# Designing a nanobody against a bacterial HTH rpiR-type domain

## The site and the starting design

The most distinctive feature of this site is an acidic side chain, a glutamate on a target helix, with mostly greasy residues nearby. A binder here must satisfy a negative charge and cover an oily surface at once. The target is an HTH rpiR-type domain-containing protein from *Thomasclavelia*; the binder is a nanobody. Every structure and every binding outcome below was computed, and none was measured in a laboratory.

Target sequence: MLIIQKMEVIKLSSNEEIIKNFILENKEQLKNLTLKQIAAKIYVSPAALVVFAKKIGYSGWNQFKEDFILELQYLNSHFQQIDAILLLIARIIS

Starting nanobody: QVQLQESGGGLVQPGGSLRLSCAASGTLANSFYLGWYRQAPGKERELVASILLSGETYYAESVEGRFTISRDNVKNTLYLQMNSLKPEDTAMYYCRDIVRNSWGQGTQVTVSS

Modelled complex:
């Protein structure tokens, strides 16, 4: 299951919905923002970002962020079927 | 960049059917993850169904077996076939490009006897 699917199907608290909406609205900026910067921008604690990442199934925010950015890159290249096949193969092998 | 317009809503009796359409002014075929959401008065907006570019689907438990999401990349349209409608399905229905976070304006579905 893709990370973006998990975020849409898992029941989220109000703070977790705010986090989800921020990362979806700011996908291009996400790679350049630290956990503390994001927390400050949306008025949540840094701990709330860690809780969100753990709820999605990651050990912490940094692991979630790096994997989500990679997923977004593959999703934005949706015209190249080869890229979609490589992403699928990588998930099978891992 | 993608403009979405829902249609097909209306008034229907319990047990009836409706087919919602979501027309895109941009390239809907380029949308990896599309969904239908609904919001009843006084309630939070909820995911009803979603579909990946691969054709993989998800359905909320409350609609599974009754609703079918589909997409037609030739017509650049997302569909929701709603069967066995219940009064609980009464809501404003929205289509969404989930990755781009783009919403339509909504179409009203009212199920009443």
């Amino acid at each position: 299951m893709l990370i973006i699917q998990k975020m849409e199907v898992i029941k989220l608290s109000s703070n977790e919905e705010i986090i989800k909406n921020f990362i979806l609205e700011n996908k291009e900026q996400l790679k350049n923002l630290t956990l503390k910067q994001i927390a400050a921008k949306i008025y949540v604690s840094p701990a709330a970002l860690v809780v969100f990442a753990k709820k999605i199934g990651y050990s912490g925010w940094n692991q979630f962020k790096e994997d989500f950015i990679l997923e977004l890159q593959y999703l934005n290249s949706h015209f190249q079927q080869i890229d979609a096949i490589l992403l699928l193969i990588a998930r099978i092998i891992s | 960049q993608v403009q979405l317009q829902e249609s097909g809503g209306g008034l229907v009796q319990p047990g009836g059917s409706l087919r919602l359409s979501c027309a895109a002014s941009g390239t809907l075929a380029n949308s990896f993850y599309l969904g239908w959401y609904r919001q009843a008065p006084g309630k939070e907006r909820e995911l009803v169904a979603s579909i990946l570019l691969s054709g993989e689907t998800y359905y909320a438990e409350s609609v599974e077996g009754r609703f079918t999401i589909s997409r037609d990349n030739v017509k650049n349209t997302l569909y929701l076939q709603m069967n066995s409608l219940k009064p609980e399905d009464t809501a404003m229905y929205y289509c969404r490009d989930i990755v781009r976070n783009s919403w339509g304006q909504g179409t009203q579905v009212t199920v009443s006897s």

Residues are numbered sequentially along each chain. The glutamate is target Glu8. In the starting model, the binder's Arg96, in the third CDR loop, formed a salt bridge with it, and framework Tyr37 hydrogen-bonded to it. Ile98 and Val99 of the same loop lay against target Ile4, while Asn101 reached target Leu24 and Glu25. The first two loops covered target residues including Leu2, Gln5, Val9, Leu75 and Phe79.

Each trial altered the working design, meaning the best design so far.

## Trial 1: lysine in place of Arg96

This substitution, in the third CDR loop, was expected to enhance affinity greatly, and it became the working design. Arg96 had paired with target Glu8, and Lys96 kept that salt bridge, though its positive charge now sat near target Lys20. Framework Leu47 also gained contact with target Val9. Retaining the positive charge plausibly mattered, but the contacts do not explain so large a gain.

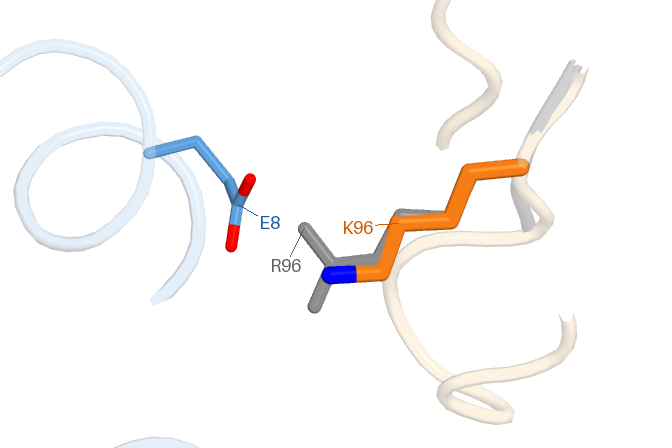
Lysine in place of Arg96 near target Glu8, with the old side chain gray, the new one orange and the target blue. Here and below, any dashes link polar atoms that lie close in one sampled model; a bond that most other predictions lack is treated as absent in the text.

## Trial 2: threonine in place of Ser31

With this substitution in the first CDR loop, the nanobody was expected to be a weaker binder, so Ser31 stayed. Serine had only grazed target Phe79, and threonine did the same. The extra methyl group brought no new contact, and the model shows no clear reason for the loss.

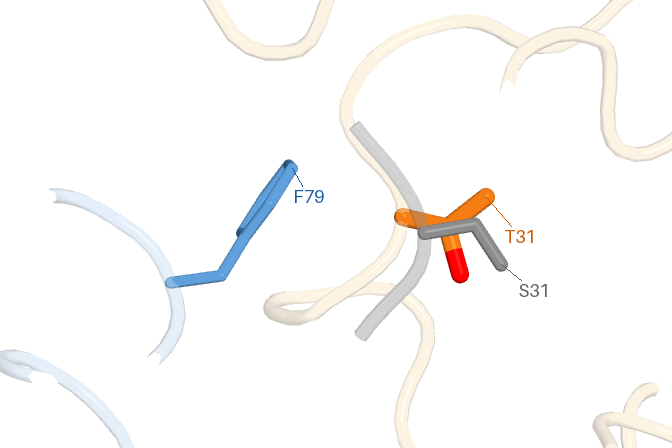
Threonine in place of Ser31, beside target Phe79.

## Trial 3: isoleucine in place of Tyr58 and tyrosine in place of Val99

Together, these substitutions were expected to enhance affinity, and both entered the working design. In the second CDR loop, Tyr58 had touched target Val9; Ile58 met both Val9 and Gln5. In the third, Val99 had rested on target Leu75, whereas Tyr99 spread over Ile4, Lys27, Leu72 and Leu75. The hydrogen bond from the backbone of residue 99 to target Lys27 survived. A larger aromatic side chain probably covered more of this greasy patch, but the two changes were not tested apart.

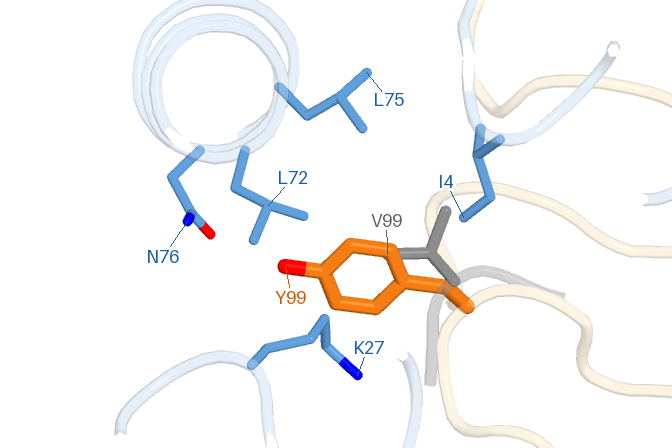
Tyrosine in place of Val99, with target Ile4, Lys27, Leu72, Leu75 and Asn76.

## Trial 4: arginine in place of both Ile98 and Tyr99

This pair in the third CDR loop was expected to reduce affinity greatly, and the working design was unchanged. Ile98 had rested against target Glu8, and Tyr99 had covered Ile4, Lys27, Leu72 and Leu75. The variant's pose was too uncertain to show what replaced those contacts. Two charged side chains are likely a poor exchange for greasy and aromatic ones here, particularly with target Lys27 close to position 99.

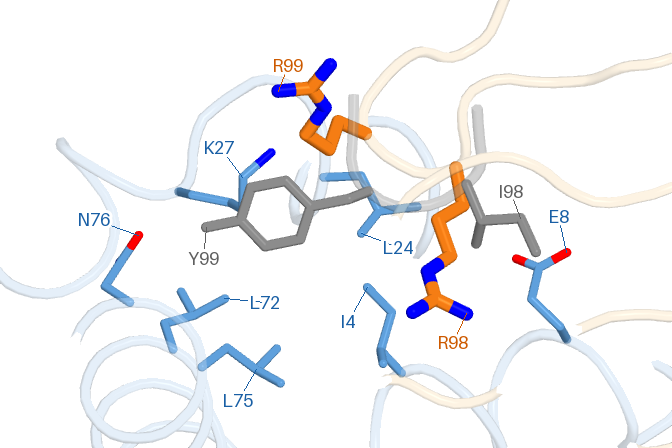
Arginine in place of Ile98 and Tyr99, laid onto the earlier design's pose, near target Ile4, Glu8, Lys27 and Leu75.

## Trial 5: valine in place of Ala29, proline in place of Phe32 and phenylalanine in place of Leu53

The triple variant was expected to be a stronger binder, and all three substitutions were carried forward. In the first CDR loop, Ala29 had made only marginal contact with target Asp83, and Val29 made none that held. Phe32 had touched target Leu75, Asn76 and Phe79; Pro32 kept only Leu75. In the second loop, Leu53 had met Phe79, while Phe53 lay against Tyr74, Leu75 and His78. That broader aromatic contact may have helped, though the trial cannot divide the credit.

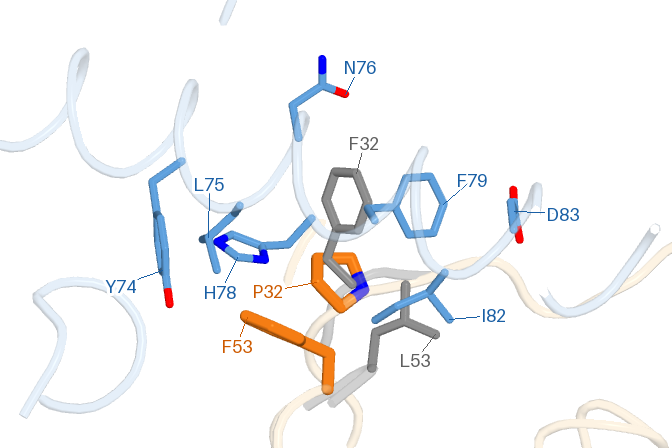
Proline in place of Phe32 and phenylalanine in place of Leu53, with target Tyr74, Leu75, His78 and Phe79.

## Trial 6: aspartate in place of Asn30, proline in place of Phe53 and histidine in place of Tyr99

Combining these three was expected to reduce affinity greatly, so none was kept. In the working design, Asn30 of the first CDR loop touched target Phe79 and hydrogen-bonded to Asp83. Phe53 covered Tyr74, Leu75 and His78, and Tyr99 covered Ile4, Lys27 and Leu75. The new contacts could not be modelled reliably. An aspartate facing target Asp83 would probably be repelled, but the loss cannot be assigned to any one change.

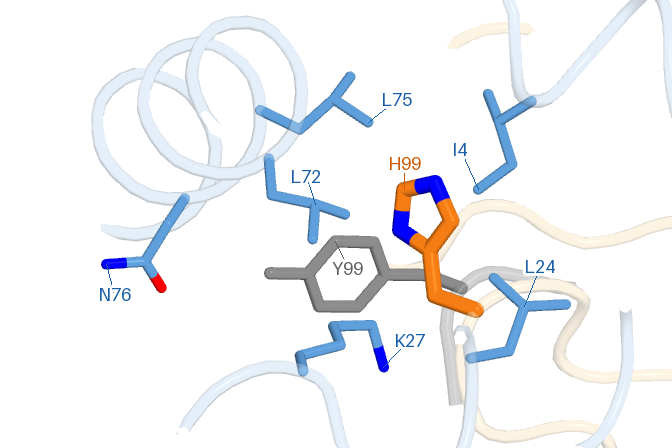
Histidine in place of Tyr99, laid onto the earlier design's pose, near target Ile4, Lys27, Leu72 and Leu75.

## Trial 7: histidine in place of Glu56

At this position in the second CDR loop, the substitution was expected to reduce affinity, and Glu56 was retained. The glutamate had made only slight contact with target Gln5, whereas His56 formed a hydrogen bond to it. On contacts alone this looks like an improvement, so the model leaves the result unexplained. One added hydrogen bond does not guarantee a better predicted binder.

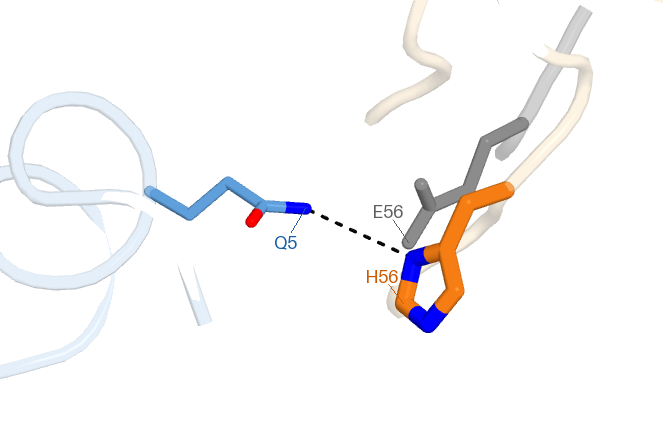
Histidine in place of Glu56, beside target Gln5.

## Trial 8: proline in place of Phe53

Tested alone, this substitution in the second CDR loop was expected to make a much weaker binder, and Phe53 remained. The phenylalanine had lain across target Tyr74, Leu75 and His78; the proline touched only Phe79. The likely reason is the loss of a large aromatic surface, which the smaller ring of proline could not replace.

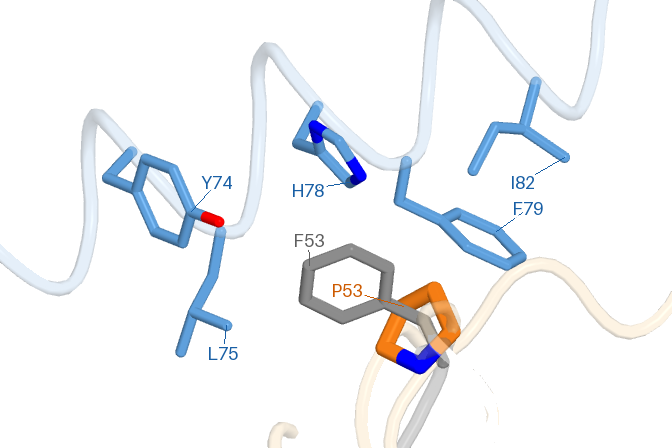
Proline in place of Phe53, with target Tyr74, Leu75, His78, Phe79 and Ile82.

## Trial 9: tryptophan in place of Ile98

This single change in the third CDR loop was expected to reduce affinity greatly, leaving the working design as it was. Ile98 had nestled against target Ile4 and Glu8. The tryptophan variant gave no dependable picture of its contacts. Tryptophan is greasy too, but much larger, so size is a plausible problem.

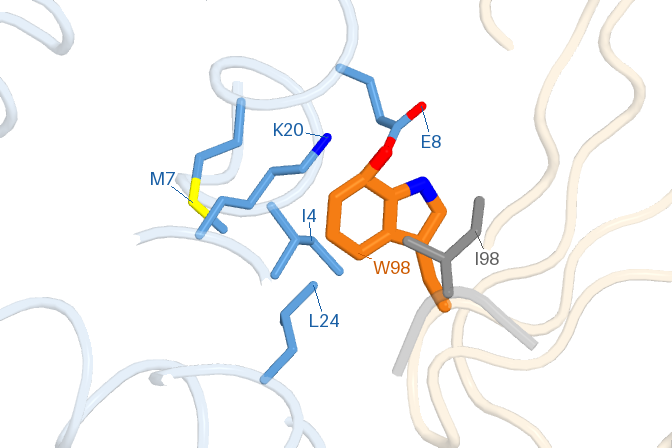
Tryptophan in place of Ile98, near target Ile4, Met7, Glu8, Lys20 and Leu24.

## Trial 10: arginine in place of Pro32, asparagine in place of Phe53 and arginine in place of Lys96

As a set, these substitutions were expected to yield a much weaker binder, and all were dropped. Pro32 had rested on target Leu75, Phe53 on Tyr74, Leu75 and His78, and Lys96 had paired with Glu8. No reliable contacts could be read for the replacements. Putting polar asparagine where Phe53 met a largely aromatic and greasy surface probably cost something, but the share of each change is unknown.

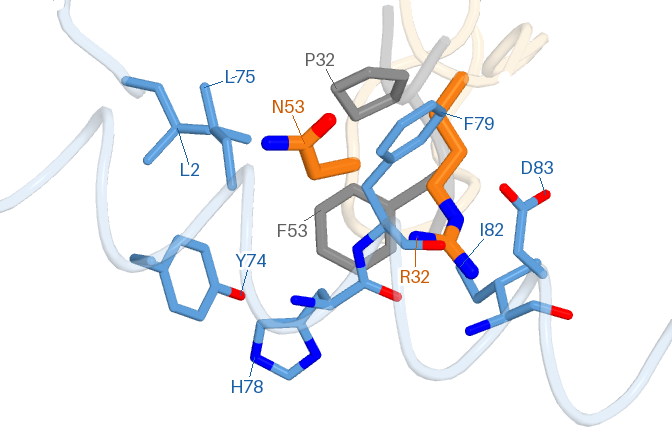
Arginine in place of Pro32 and asparagine in place of Phe53, laid onto the earlier design's pose, near target Tyr74, Leu75 and His78.

## Trial 11: isoleucine in place of Phe53 and glycine in place of Asn101

This pair was expected to reduce affinity greatly, so the working design stood. Phe53 had covered target Tyr74, Leu75 and His78; Ile53 met Phe79 and Ile82 instead. In the third CDR loop, Asn101 had hydrogen-bonded to target Asn21 and Glu25 and rested on Leu24, and Gly101 kept no steady contact. Glycine has no side chain with which to replace those interactions, a likely part of the loss.

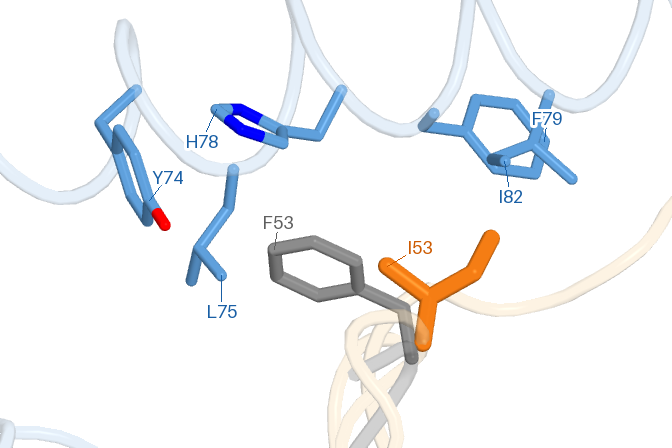
Isoleucine in place of Phe53, with target Tyr74, Leu75, His78, Phe79 and Ile82.

## Trial 12: phenylalanine in place of Tyr33, phenylalanine in place of Leu52 and serine in place of Phe53

The combination was expected to be a far weaker binder, and nothing was carried forward. Tyr33 in the first CDR loop had touched target Ile4 and Gln5, Leu52 in the second had touched Leu2 and Gln5, and Phe53 had covered Tyr74, Leu75 and His78. The replacements' contacts were not resolved with confidence. Small, polar serine is likely a poor stand-in for Phe53, but the other changes may also have contributed.

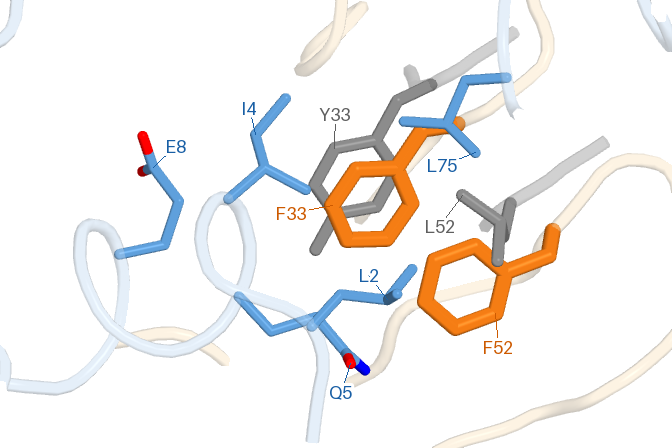
Phenylalanine in place of Tyr33 and Leu52, with target Leu2, Ile4, Gln5, Glu8 and Leu75.

## Trial 13: threonine in place of Tyr33 and arginine in place of Tyr99

Making both changes was expected to reduce affinity greatly, and both tyrosines stayed. Tyr33 had met target Ile4 and Gln5, while Tyr99 had covered Ile4, Lys27 and Leu75. The variant's contacts were too uncertain to interpret. Losing two aromatic rings is a plausible cause, though the two positions cannot be separated.

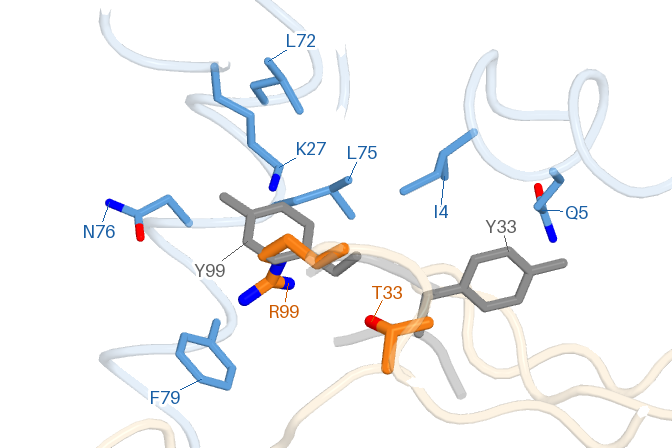
Threonine in place of Tyr33 and arginine in place of Tyr99, laid onto the earlier design's pose, near target Ile4, Gln5, Lys27 and Leu75.

## Trial 14: phenylalanine in place of Pro32

Restoring phenylalanine here, in the first CDR loop, was expected to reduce affinity greatly, so Pro32 was kept. The proline had touched target Leu75 alone; Phe32 reached both Leu75 and Phe79. More contact thus came with a worse prediction, and the contacts do not say why.

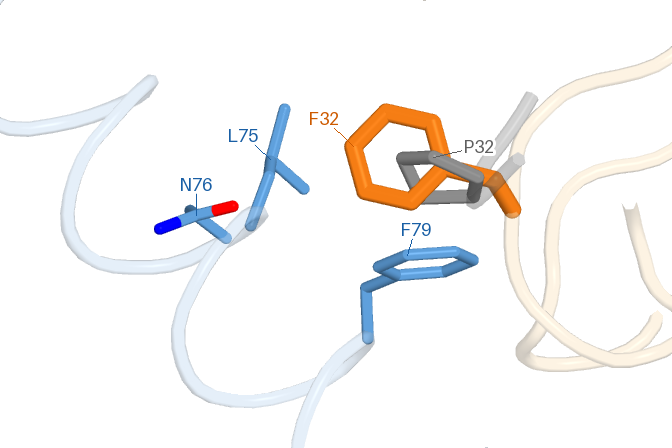
Phenylalanine in place of Pro32, with target Leu75, Asn76 and Phe79.

## Trial 15: histidine in place of Tyr33, glycine in place of Glu56 and glutamine in place of Asn101

This trio was expected to make a much weaker binder, and the working design did not change. Tyr33 had rested on target Ile4 and Gln5, Glu56 had scarcely met Gln5, and Asn101 had hydrogen-bonded to Asn21 and Glu25 beside Leu24. The new arrangement could not be modelled confidently. Glutamine keeps asparagine's amide but is longer, which may have disturbed the fit; the trial does not isolate that effect.

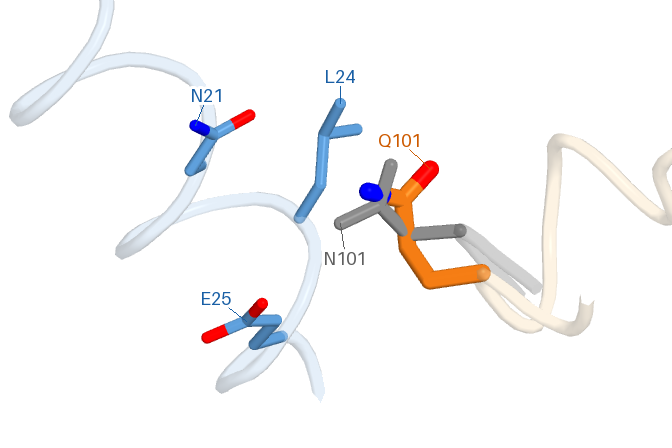
Glutamine in place of Asn101, with target Asn21, Leu24 and Glu25.

## Trial 16: leucine in place of Asn30 and lysine in place of Asn101

Jointly, these substitutions were expected to reduce affinity greatly, and neither was adopted. Asn30 had touched target Phe79 and hydrogen-bonded to Asp83; Leu30 met only Ile82. Lys101 kept the hydrogen bond to Asn21 and contact with Leu24, and gained a salt bridge with Glu25. Leucine cannot form a side-chain hydrogen bond, which may have contributed, but the new salt bridge evidently did not rescue the pair.

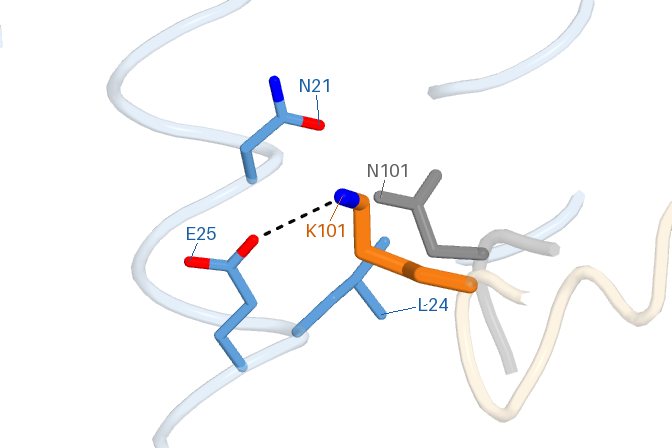
Lysine in place of Asn101, with target Asn21, Leu24 and Glu25.

## Trial 17: arginine in place of Asn30, methionine in place of Tyr33 and phenylalanine in place of Leu52

The three changes together were expected to produce a much weaker binder, and all were set aside. Arg30 still touched target Phe79 but lost the hydrogen bond to Asp83. Met33 kept Tyr33's contacts with Ile4 and Gln5. Phe52 kept Leu2 but exchanged Gln5 for Leu75, and Ile58 lost Val9. These lost contacts may have mattered, but the model does not single out a cause.

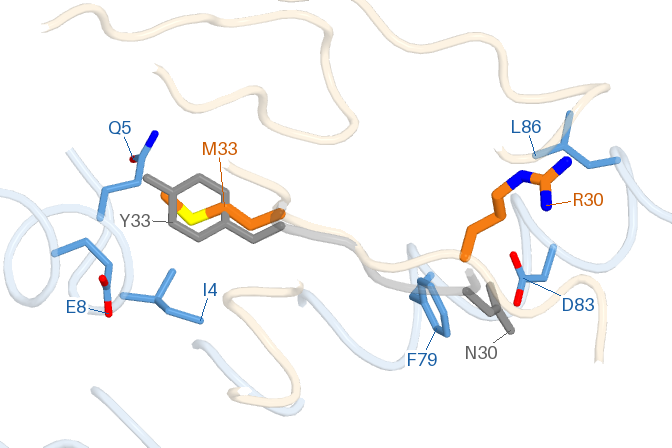
Arginine in place of Asn30 and methionine in place of Tyr33, with target Ile4, Gln5, Phe79 and Asp83.

## Trial 18: histidine in place of Asn101

Alone in the third CDR loop, this substitution was expected to reduce affinity, and Asn101 remained. The asparagine had hydrogen-bonded to target Asn21 and Glu25 while resting on Leu24. His101 kept the bond to Asn21 and touched Leu24 and Glu25, but no longer hydrogen-bonded to Glu25. That lost bond is a reasonable explanation.

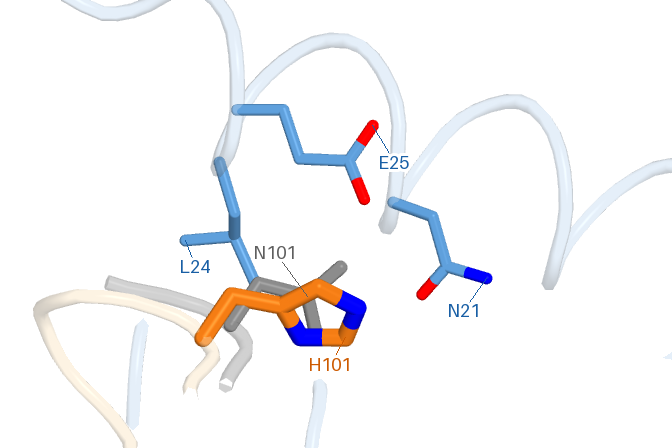
Histidine in place of Asn101, with target Asn21, Leu24 and Glu25.

## Trial 19: threonine in place of Lys96 and valine in place of Ile98

This pair was expected to reduce affinity greatly, and the working design was left intact. Lys96 had formed the salt bridge with target Glu8, and Ile98 had rested on Ile4 and Glu8. The variant's contacts could not be placed reliably. Threonine carries no charge to pair with Glu8, a probable weakness, although the smaller valine may also have played a part.

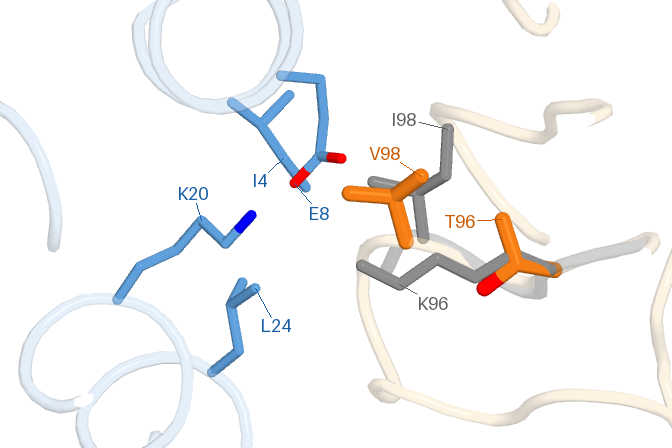
Threonine in place of Lys96 and valine in place of Ile98, laid onto the earlier design's pose, near target Ile4, Glu8, Lys20 and Leu24.

## The best design

The best design overall was the one reached in Trial 5. It carried Val29, Pro32, Phe53, Ile58, Lys96 and Tyr99, and was expected to be a far stronger binder than the starting nanobody.

Final nanobody: QVQLQESGGGLVQPGGSLRLSCAASGTLVNSPYLGWYRQAPGKERELVASILFSGETIYAESVEGRFTISRDNVKNTLYLQMNSLKPEDTAMYYCKDIYRNSWGQGTQVTVSS

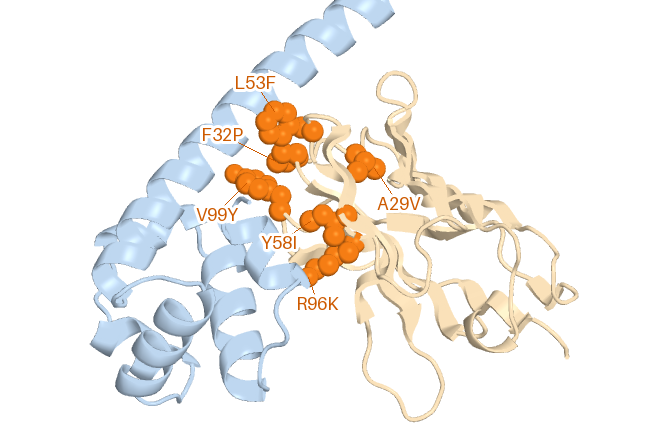
The whole final complex, with the target pale blue, the binder pale orange and the side chains that differ from the start as orange spheres.

## What this target wants from a binder

The predictions favor a positive charge opposite target Glu8, with lysine at binder position 96 preferred to arginine in the one direct comparison. Beside it, position 98 suits a mid-sized greasy side chain: isoleucine was favored over tryptophan, while arginine and valine fared badly only in company.

Aromatic side chains appear to suit positions 53 and 99. Phe53 covers target Tyr74, Leu75 and His78, and proline alone there was strongly disfavored. Tyr99 spans Ile4, Lys27 and Leu75, but its support comes entirely from combined changes. So does the case for keeping Tyr33 and Leu52, and for the greasy Ile58 near Gln5 and Val9.

Polar asparagine seems right at two edges. Asn101 bonds to target Asn21 and Glu25, and histidine alone was disfavored. Asn30 bonds to Asp83, though its replacements were tested only in groups. Pro32 was clearly favored over phenylalanine, for reasons the contacts do not reveal.

What to avoid, on these predictions, is trading the aromatic cover at position 53 for small or polar groups, or removing the charge that faces Glu8. Nor should contacts simply be counted: His56 gained a hydrogen bond and Phe32 gained a neighbor, yet both were expected to reduce affinity.